Engineer: The target is a cysteine desulfurase associated protein from Ligilactobacillus saerimneri: MAYTTEAQIKGDSQVYGLSPQIKRYSLLDVGFLELKNGKFQLERPLNPDAGKAAFYLKMTVNKDLKKFKLMTTTASGLQQVDIFKRNDPAMLEQLQYILAELLDRDILIKK

The starting design is a 92-residue minibinder: NRLLRRLRKLVRKLRKLRRNPRVRRRFKRQLQQVREKLEQISVIREEIANLRNRRRRRRERRAGYQRMGELIRQIERIYRQIRRGMRRLRRQ

Predicted complex (target, then binder):
């Protein structure tokens, strides 16, 4: 998946963009890790109590904070998964909670 | 396997850091990130183990090991951040 200015999680109708107010300190505060190449990466488990085949929200922001990737993936991060088809309310609740924090902290905006 | 030896060394270093209550309090967020990444590695290891029973999945196994390597490097970066932060605390 390439860096974009707009992204949509597989199975979700909501399109997201990066907030024009995005700040490095906000990314670090919510748990992004600044990588060696200057990118910022967040990976959060969506069902940490399951113990197996965990799914993750993965978000990567490029170093100039202009483009990003946003997806739900397997633990390896190599396959996107449609968590909406899984009929797991706890997993969806966790996803919505993380997205709400990203919106509240002016990292994402709804398009 | 080199990745597993590297991981074991890293876990030992992290265990030593966590003995200090001040480190546990001051670096709570970083240590939580490490716990989540270690859990992620554990899940990937189970996925790889399941792929051994399906010999035709060589590319998926290789990708899993590459991803484990990335996560180990991320944990190492967090470890270094904690070490630098510890040095600053000693100067106060």
């Amino acid at each position: 998946m390439a860096y974009t200015t707009e992204a949509q999680i597989k199975g979700d109708s909501q399109v997201y963009g990066l907030s024009p107010q995005i700040k490095r300190y906000s990314l670090l505060d919510v748990g992004f890790l600044e990588l060696k190449n200057g990118k910022f990466q967040l990976e959060r488990p969506l069902n940490p109590d399951a113990g197996k085949a965990a799914f993750y929200l993965k978000m990567t922001v490029n170093k100039d904070l202009k483009k990003f990737k946003l997806m739900t993936t397997t633990a390896s991060g190599l396959q996107q998964v449609d968590i909406f088809k899984r009929n797991d309310p706890a997993m969806l609740e966790q996803l919505q909670y993380i997205l709400a924090e990203l919106l509240d902290r002016d990292i994402l905006i709804k398009k | 396997n080199r990745l597993l030896r590297r991981l074991r060394k890293l876990v030992r270093k992290l265990r030593k850091l966590r003995r200090n209550p001040r480190v546990r309090r001051r670096f709570k967020r970083q240590l939580q990130q490490v716990r989540e990444k270690l859990e992620q590695i554990s899940v990937i290891r189970e996925e790889i183990a399941n792929l051994r029973n399906r010999r035709r999945r060589r590319r998926e196994r290789r990708a899993g090991y590459q991803r484990m390597g990335e996560l180990i490097r991320q944990i190492e970066r967090i470890y270094r951040q904690i070490r630098r932060g510890m040095r600053r605390l000693r100067r106060q």

Where do they meet?

Analyst: Every structure and outcome here is a prediction, with no measured affinity behind it. The binder lays its second and third helices across the target's strands and neighboring loops. On helix 2, Arg29 and Gln33 hydrogen-bond to target backbone, Glu36 pairs with target Arg44, and Gln40 reaches target Glu43, Tyr56 and Ala75. On helix 3, Arg67 pairs with target Glu43, while Gln74 and Ile78 rest against target Leu33.

Engineer: What does Arg73→Asp do to the binder?

Analyst: It ranks about level with the start, so it is not kept. Neither side chain at this helix 3 position makes a lasting contact with the target, which may be why reversing the charge matters so little.

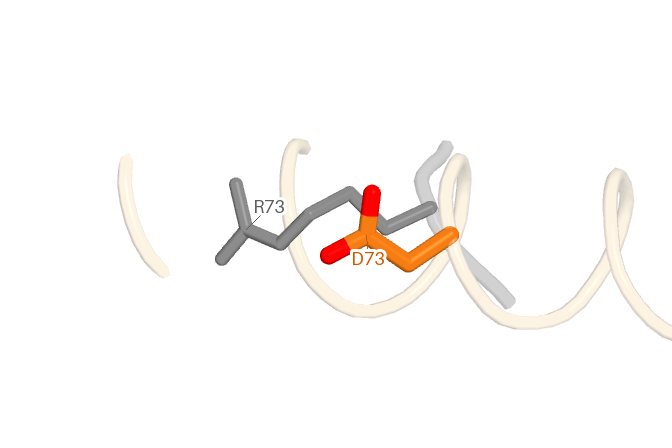
Arg73→Asp, with the old side chain gray and the new one orange; target residues, blue in close-ups, are too distant to appear here. Dashes in these pictures mark polar contacts in a single prediction; the text follows the consensus of the predictions, so the two can differ.

Engineer: How about Arg67→Leu?

Analyst: The calculation strongly disfavors it. Arginine forms a salt bridge with target Glu43 and lies against target Ser76, hydrogen-bonding to its backbone, despite the like charge of target Lys58 nearby. Leucine can supply neither polar interaction, and the model finds no reliable placement for this design.

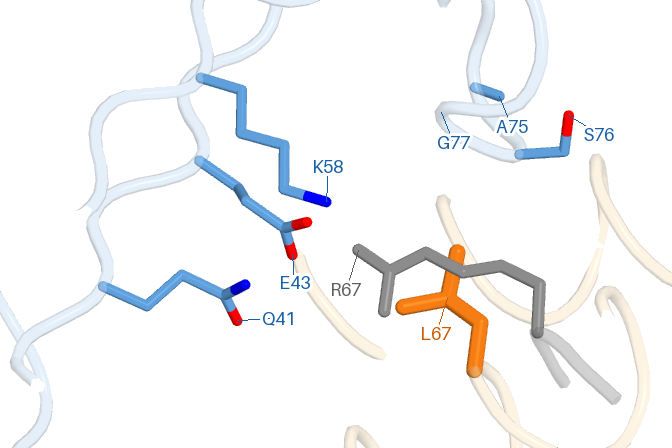
Arg67→Leu beside target Glu43, Lys58 and Ser76.

Engineer: And Arg67→Ile?

Analyst: That also scores far below the start, again with no dependable bound arrangement. Two differently shaped hydrocarbons fare alike, suggesting that the site by target Glu43 and Ser76 calls for arginine's reach, charge or hydrogen bonding.

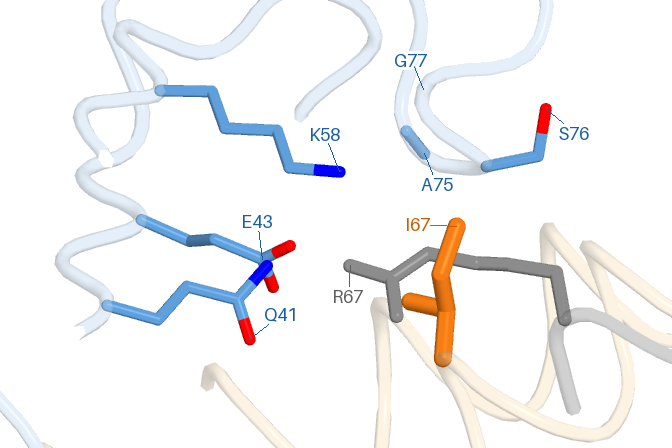
Arg67→Ile with target Glu43, Lys58 and Ser76.

Engineer: What happens with Arg29→Trp?

Analyst: It comes out far behind in the prediction. Binder Arg29 donates a hydrogen bond to the backbone of target Leu28. A bulky, rigid ring may be unable to do the same, though the variant's placement is too uncertain to assign it contacts.

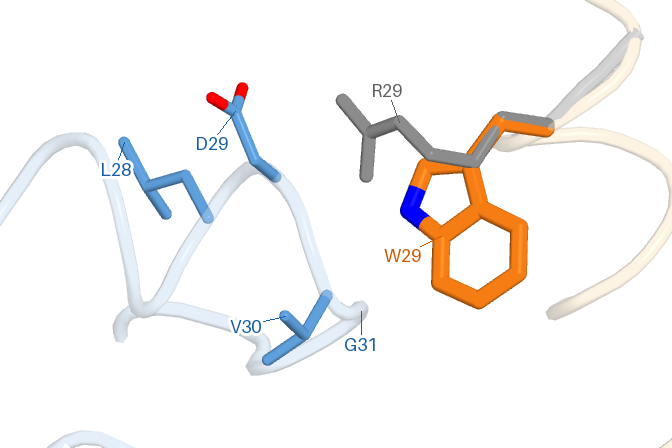
Arg29→Trp laid onto the earlier design's pose, near target Leu28, Asp29, Val30 and Gly31.

Engineer: What about Gln81→Ile?

Analyst: This ranks better and becomes the best design so far. The glutamine, on helix 3, only grazes target Leu33, and isoleucine has no persistent contact. Binder Gln74 also loses its hydrogen bond to target Gln41. The contacts do not explain the gain.

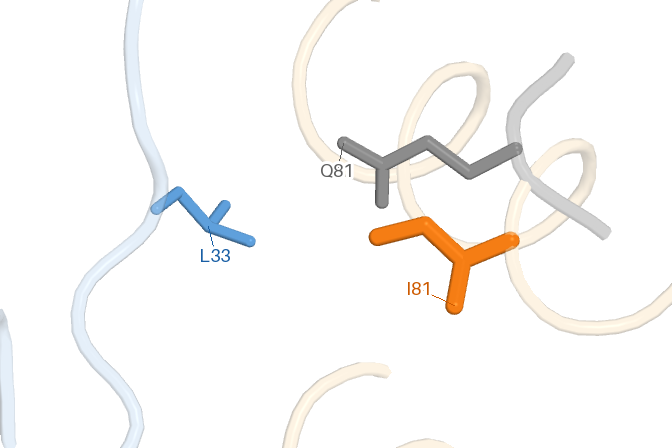
Gln81→Ile near target Leu33.

Engineer: With Ile81 in place, how does Gln40→Met fare?

Analyst: It scores about the same and is left out. Glutamine hydrogen-bonds to target Glu43 and the Ala75 backbone, and touches Tyr56 and Ala75; methionine simply lies against Glu43 and Tyr56. Among other shifts, binder Lys37 gains a salt bridge to target Glu43 while binder Glu36 loses its bridge to target Arg44. Gains and losses may cancel.

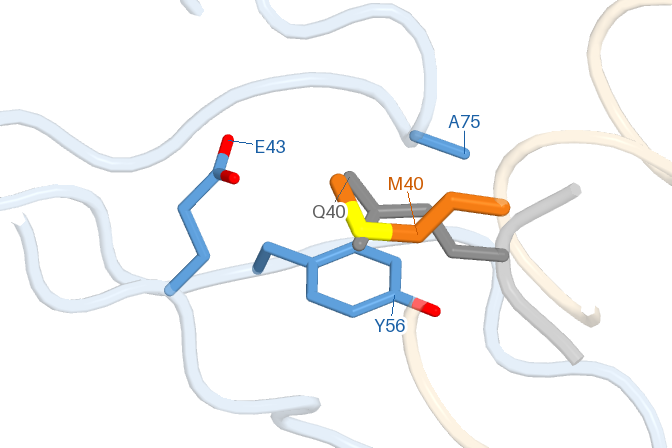
Gln40→Met among target Glu43, Tyr56 and Ala75.

Engineer: What comes of Ile44→His + Arg67→Pro?

Analyst: By the model, this design is much less likely to bind, and it has no trustworthy docked position. Binder Ile44 normally sits against target Ala75 and Ser76, with binder Arg67 bridging to target Glu43. Proline removes that charge and may distort helix 3, but histidine's share cannot be separated out.

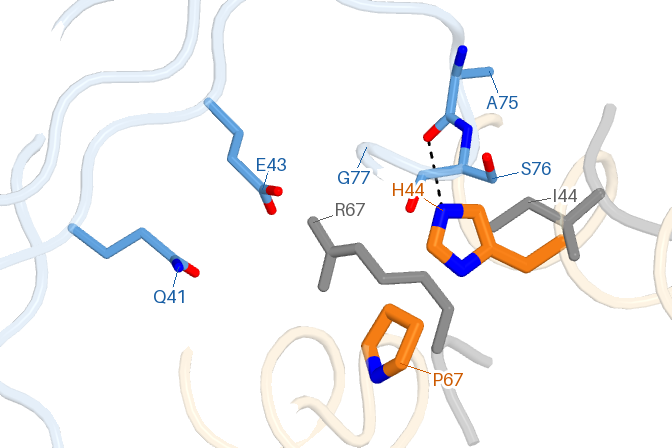
Ile44→His + Arg67→Pro near target Glu43, Ala75 and Ser76.

Engineer: And Gln74→Lys?

Analyst: It ranks far worse than the best design so far. Lysine keeps glutamine's contact with target Leu33 and adds a hydrogen bond to target Gln41 and a salt bridge to target Glu43. Those contacts do not account for the drop, a reminder that an added salt bridge need not improve a design.

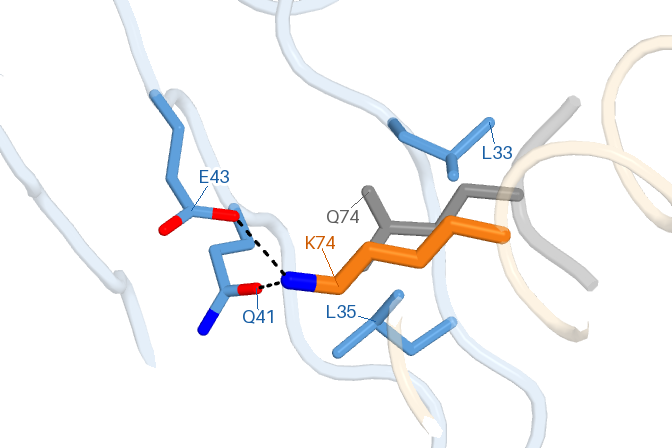
Gln74→Lys with target Leu33, Leu35, Gln41 and Glu43.

Engineer: How does Gln40→Ser + Arg67→Asn compare?

Analyst: The pair is heavily disfavored by the calculation, which cannot settle on a complex. Both original side chains reach target Glu43. Their replacements are polar but shorter, so they plausibly fail to span the gap, though neither is tested alone.

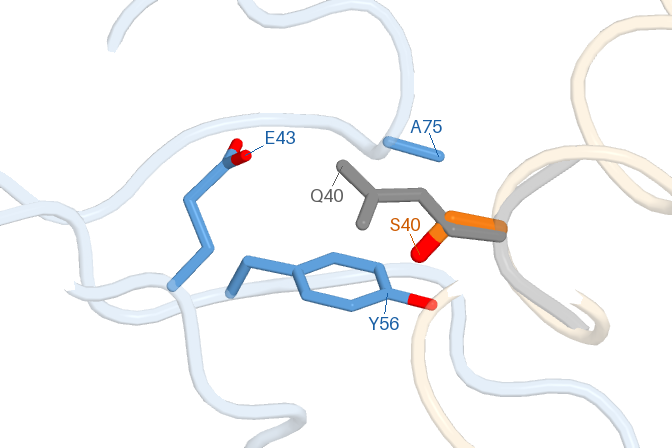
Gln40→Ser laid onto the earlier design's pose, beside target Glu43, Tyr56 and Ala75.

Engineer: What does Glu46→Gly do?

Analyst: It comes out ahead in the prediction and joins Ile81 in the best design so far. Going into this mutation, the helix 2 glutamate has a salt bridge with target Lys52; glycine makes no stable contact. Losing that bridge for a residue that usually weakens helices offers no evident reason for the improvement.

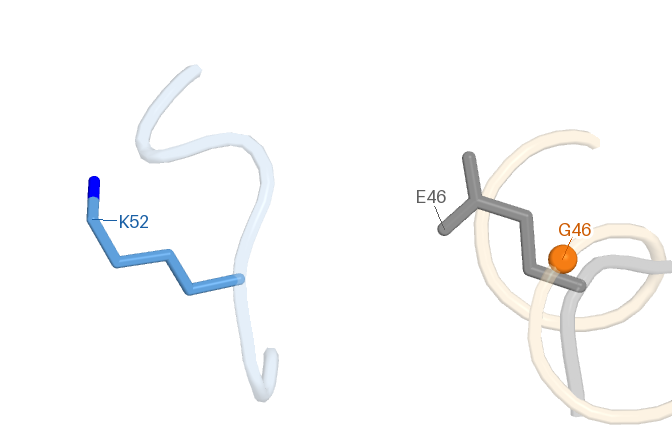
Glu46→Gly next to target Lys52.

Engineer: How about Glu36→Asp + Glu39→Ile?

Analyst: The ranking hardly moves, and neither is kept. The shorter aspartate still touches target Pro45 but gives up the packing and salt bridge with target Arg44. Binder position 39, also on helix 2, only skims the target with either side chain. The bridge seems dispensable, unless isoleucine compensates.

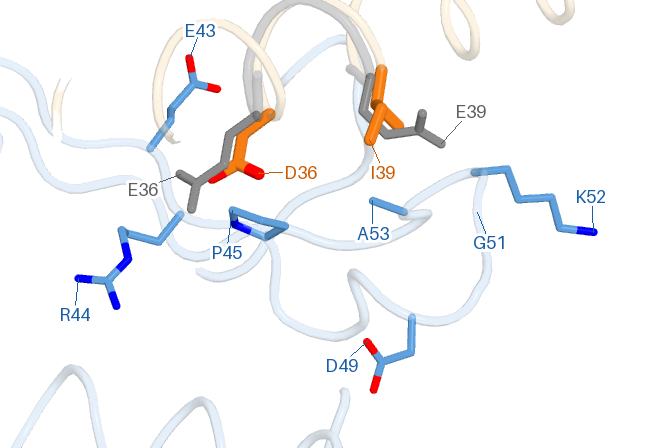
Glu36→Asp + Glu39→Ile near target Arg44, Pro45, Gly51 and Lys52.

Engineer: And Arg29→Gln + Gln40→Ile?

Analyst: This design scores far below the best so far. Binder Arg29 now nestles against target Asp29 and Val30 and bonds to their backbone; glutamine bonds to the Leu28 and Asp29 backbone without that packing. Binder Ile40 still touches target Tyr56 and Ala75 but loses the hydrogen bonds. Either mutation could be responsible, although the tolerated Met40 lacks those bonds too.

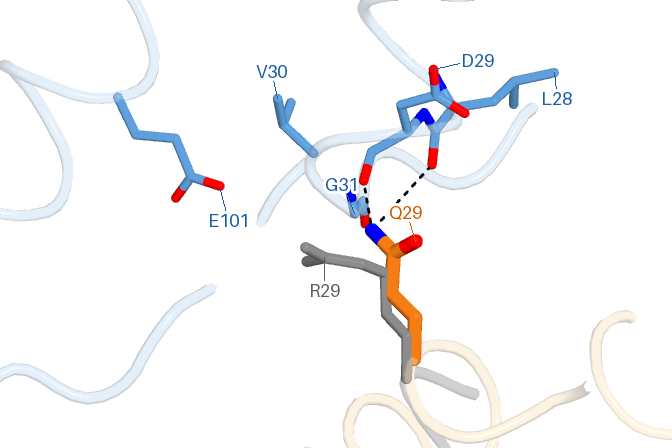
Arg29→Gln beside target Leu28, Asp29 and Val30.

Engineer: What happens with Glu36→Trp + Arg77→Leu?

Analyst: The calculation favors it, and both are carried forward. Tryptophan gives up the salt bridge but still lies against target Arg44 and Pro45, side chains that often stack well with aromatic rings. On helix 3, Arg77's packing and backbone hydrogen bond with target Glu34 give way to a glancing leucine contact. Binder Gln40 and Ile44 also stop packing against target Ala75. The credit belongs to the pair.

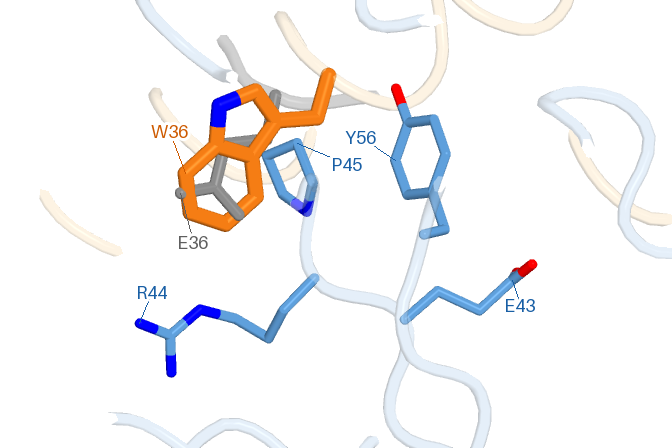
Glu36→Trp with target Glu43, Arg44, Pro45 and Tyr56.

Engineer: What about Gln40→Ile + Arg67→Thr?

Analyst: It falls far behind in the prediction. Isoleucine sits against target Tyr56 and Ala75, and threonine merely brushes target Ser76. Both positions lose their polar links to target Glu43 and the loop backbone. That probably outweighs gains elsewhere, such as binder Gln74 bonding to target Gln41.

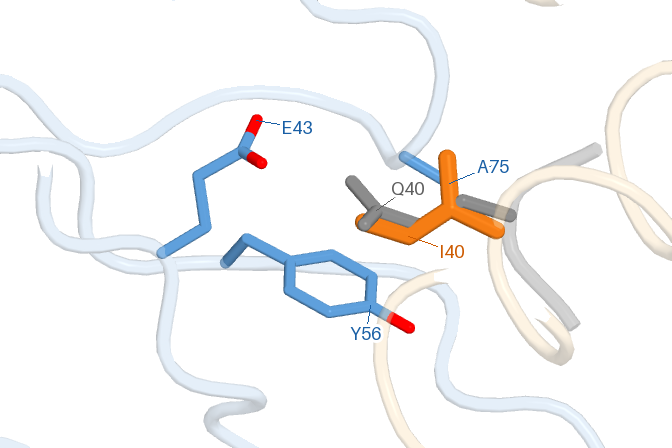
Gln40→Ile among target Glu43, Tyr56 and Ala75.

Engineer: How does Gln74→Trp fare?

Analyst: The model rates it much less likely to bind. The ring leaves glutamine's partner, target Leu33, and lies against target Leu35, Gln41 and Glu43. Lysine here also reaches Glu43, so both may intrude on a spot already served by binder Gln40 and Arg67.

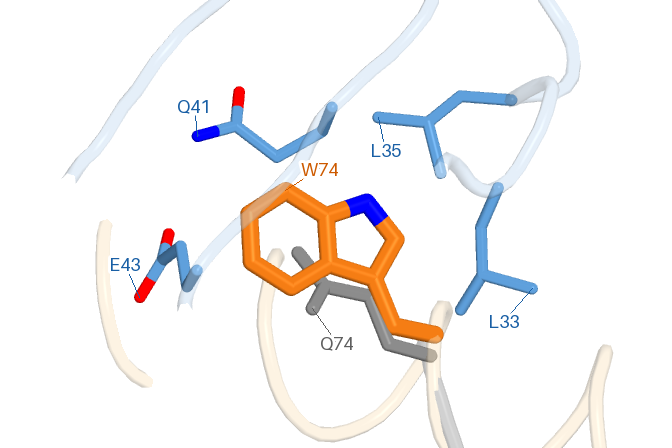
Gln74→Trp near target Leu33, Leu35, Gln41 and Glu43.

Engineer: And Trp36→Met?

Analyst: That ranks far worse, so tryptophan stays. Methionine holds on to target Pro45 but loses target Arg44, while binder Leu77 gains contact with target Leu33. The broad ring appears to matter in this design. Loss of Arg44 contact is unlikely to be the whole reason, since the earlier Asp36 design loses it without falling behind.

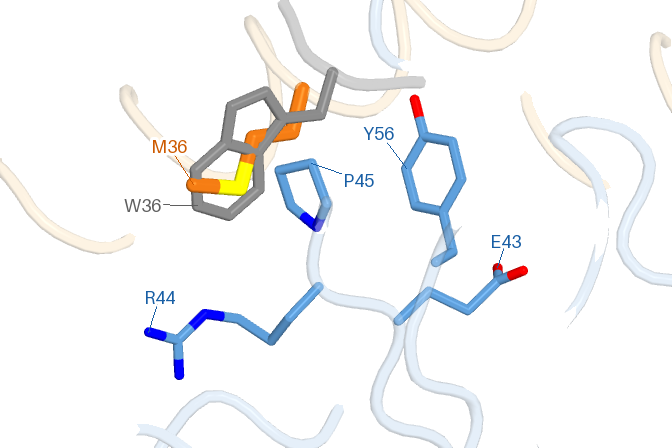
Trp36→Met beside target Arg44 and Pro45.

Engineer: What does Ile44→Val + Gly64→Leu do?

Analyst: It scores above the best design so far, and both are kept. Valine preserves isoleucine's contact with target Ser76. On helix 3, leucine settles against target Leu78, which glycine scarcely reaches. Added hydrophobic contact and a steadier helix are plausible reasons, but neither mutation is isolated.

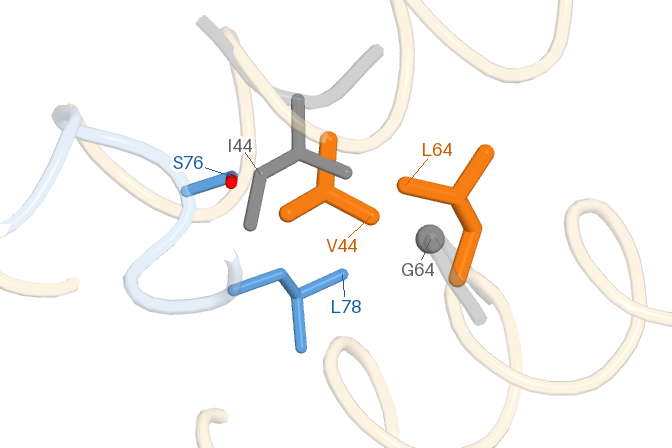
Ile44→Val + Gly64→Leu with target Ser76 and Leu78.

Engineer: Which design is best overall?

Analyst: That one, combining Glu36→Trp + Ile44→Val + Glu46→Gly + Gly64→Leu + Arg77→Leu + Gln81→Ile. It ranks far better than the start, and its interface is predicted with confidence. Its sequence is: NRLLRRLRKLVRKLRKLRRNPRVRRRFKRQLQQVRWKLEQISVVRGEIANLRNRRRRRRERRALYQRMGELIRQIELIYRIIRRGMRRLRRQ

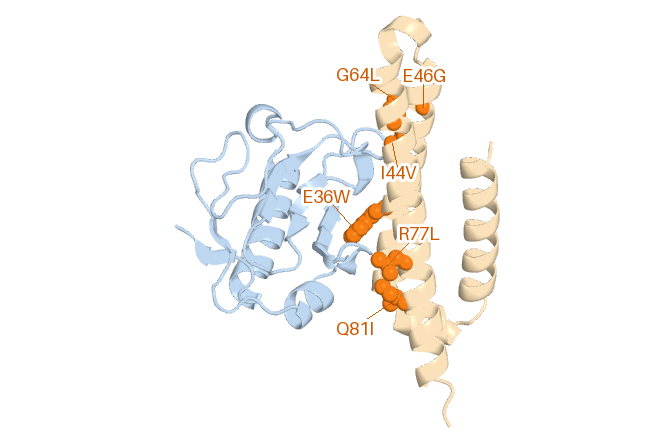
The whole final complex, with the target pale blue, the binder pale orange and side chains that differ from the start as orange spheres.

Engineer: So what does this target want from a binder?

Analyst: The predictions favor a polar center with hydrophobic packing around it. At the center, binder Arg67 reaches target Glu43 and the Ser76 backbone, and every design replacing it falls far behind. Binder Gln40 bonds to target Glu43 and the Ala75 backbone, although methionine is tolerated. Binder Arg29 and Gln33 supply hydrogen bonds to the target backbone from Asp29 to Gly31.

Around these, the favored binder has aromatic Trp36 on target Arg44 and Pro45, Val43 and Val44 by target Ser76, Leu64 on target Leu78, and Gln74, Leu77 and Ile78 around target Leu33. Binder Gly46 and Ile81 are also favored, for reasons the contacts leave open.

The predictions argue against shortening or neutralizing binder Arg67, against tryptophan at 29, against lysine or tryptophan at 74, and against trading the ring at 36 for methionine.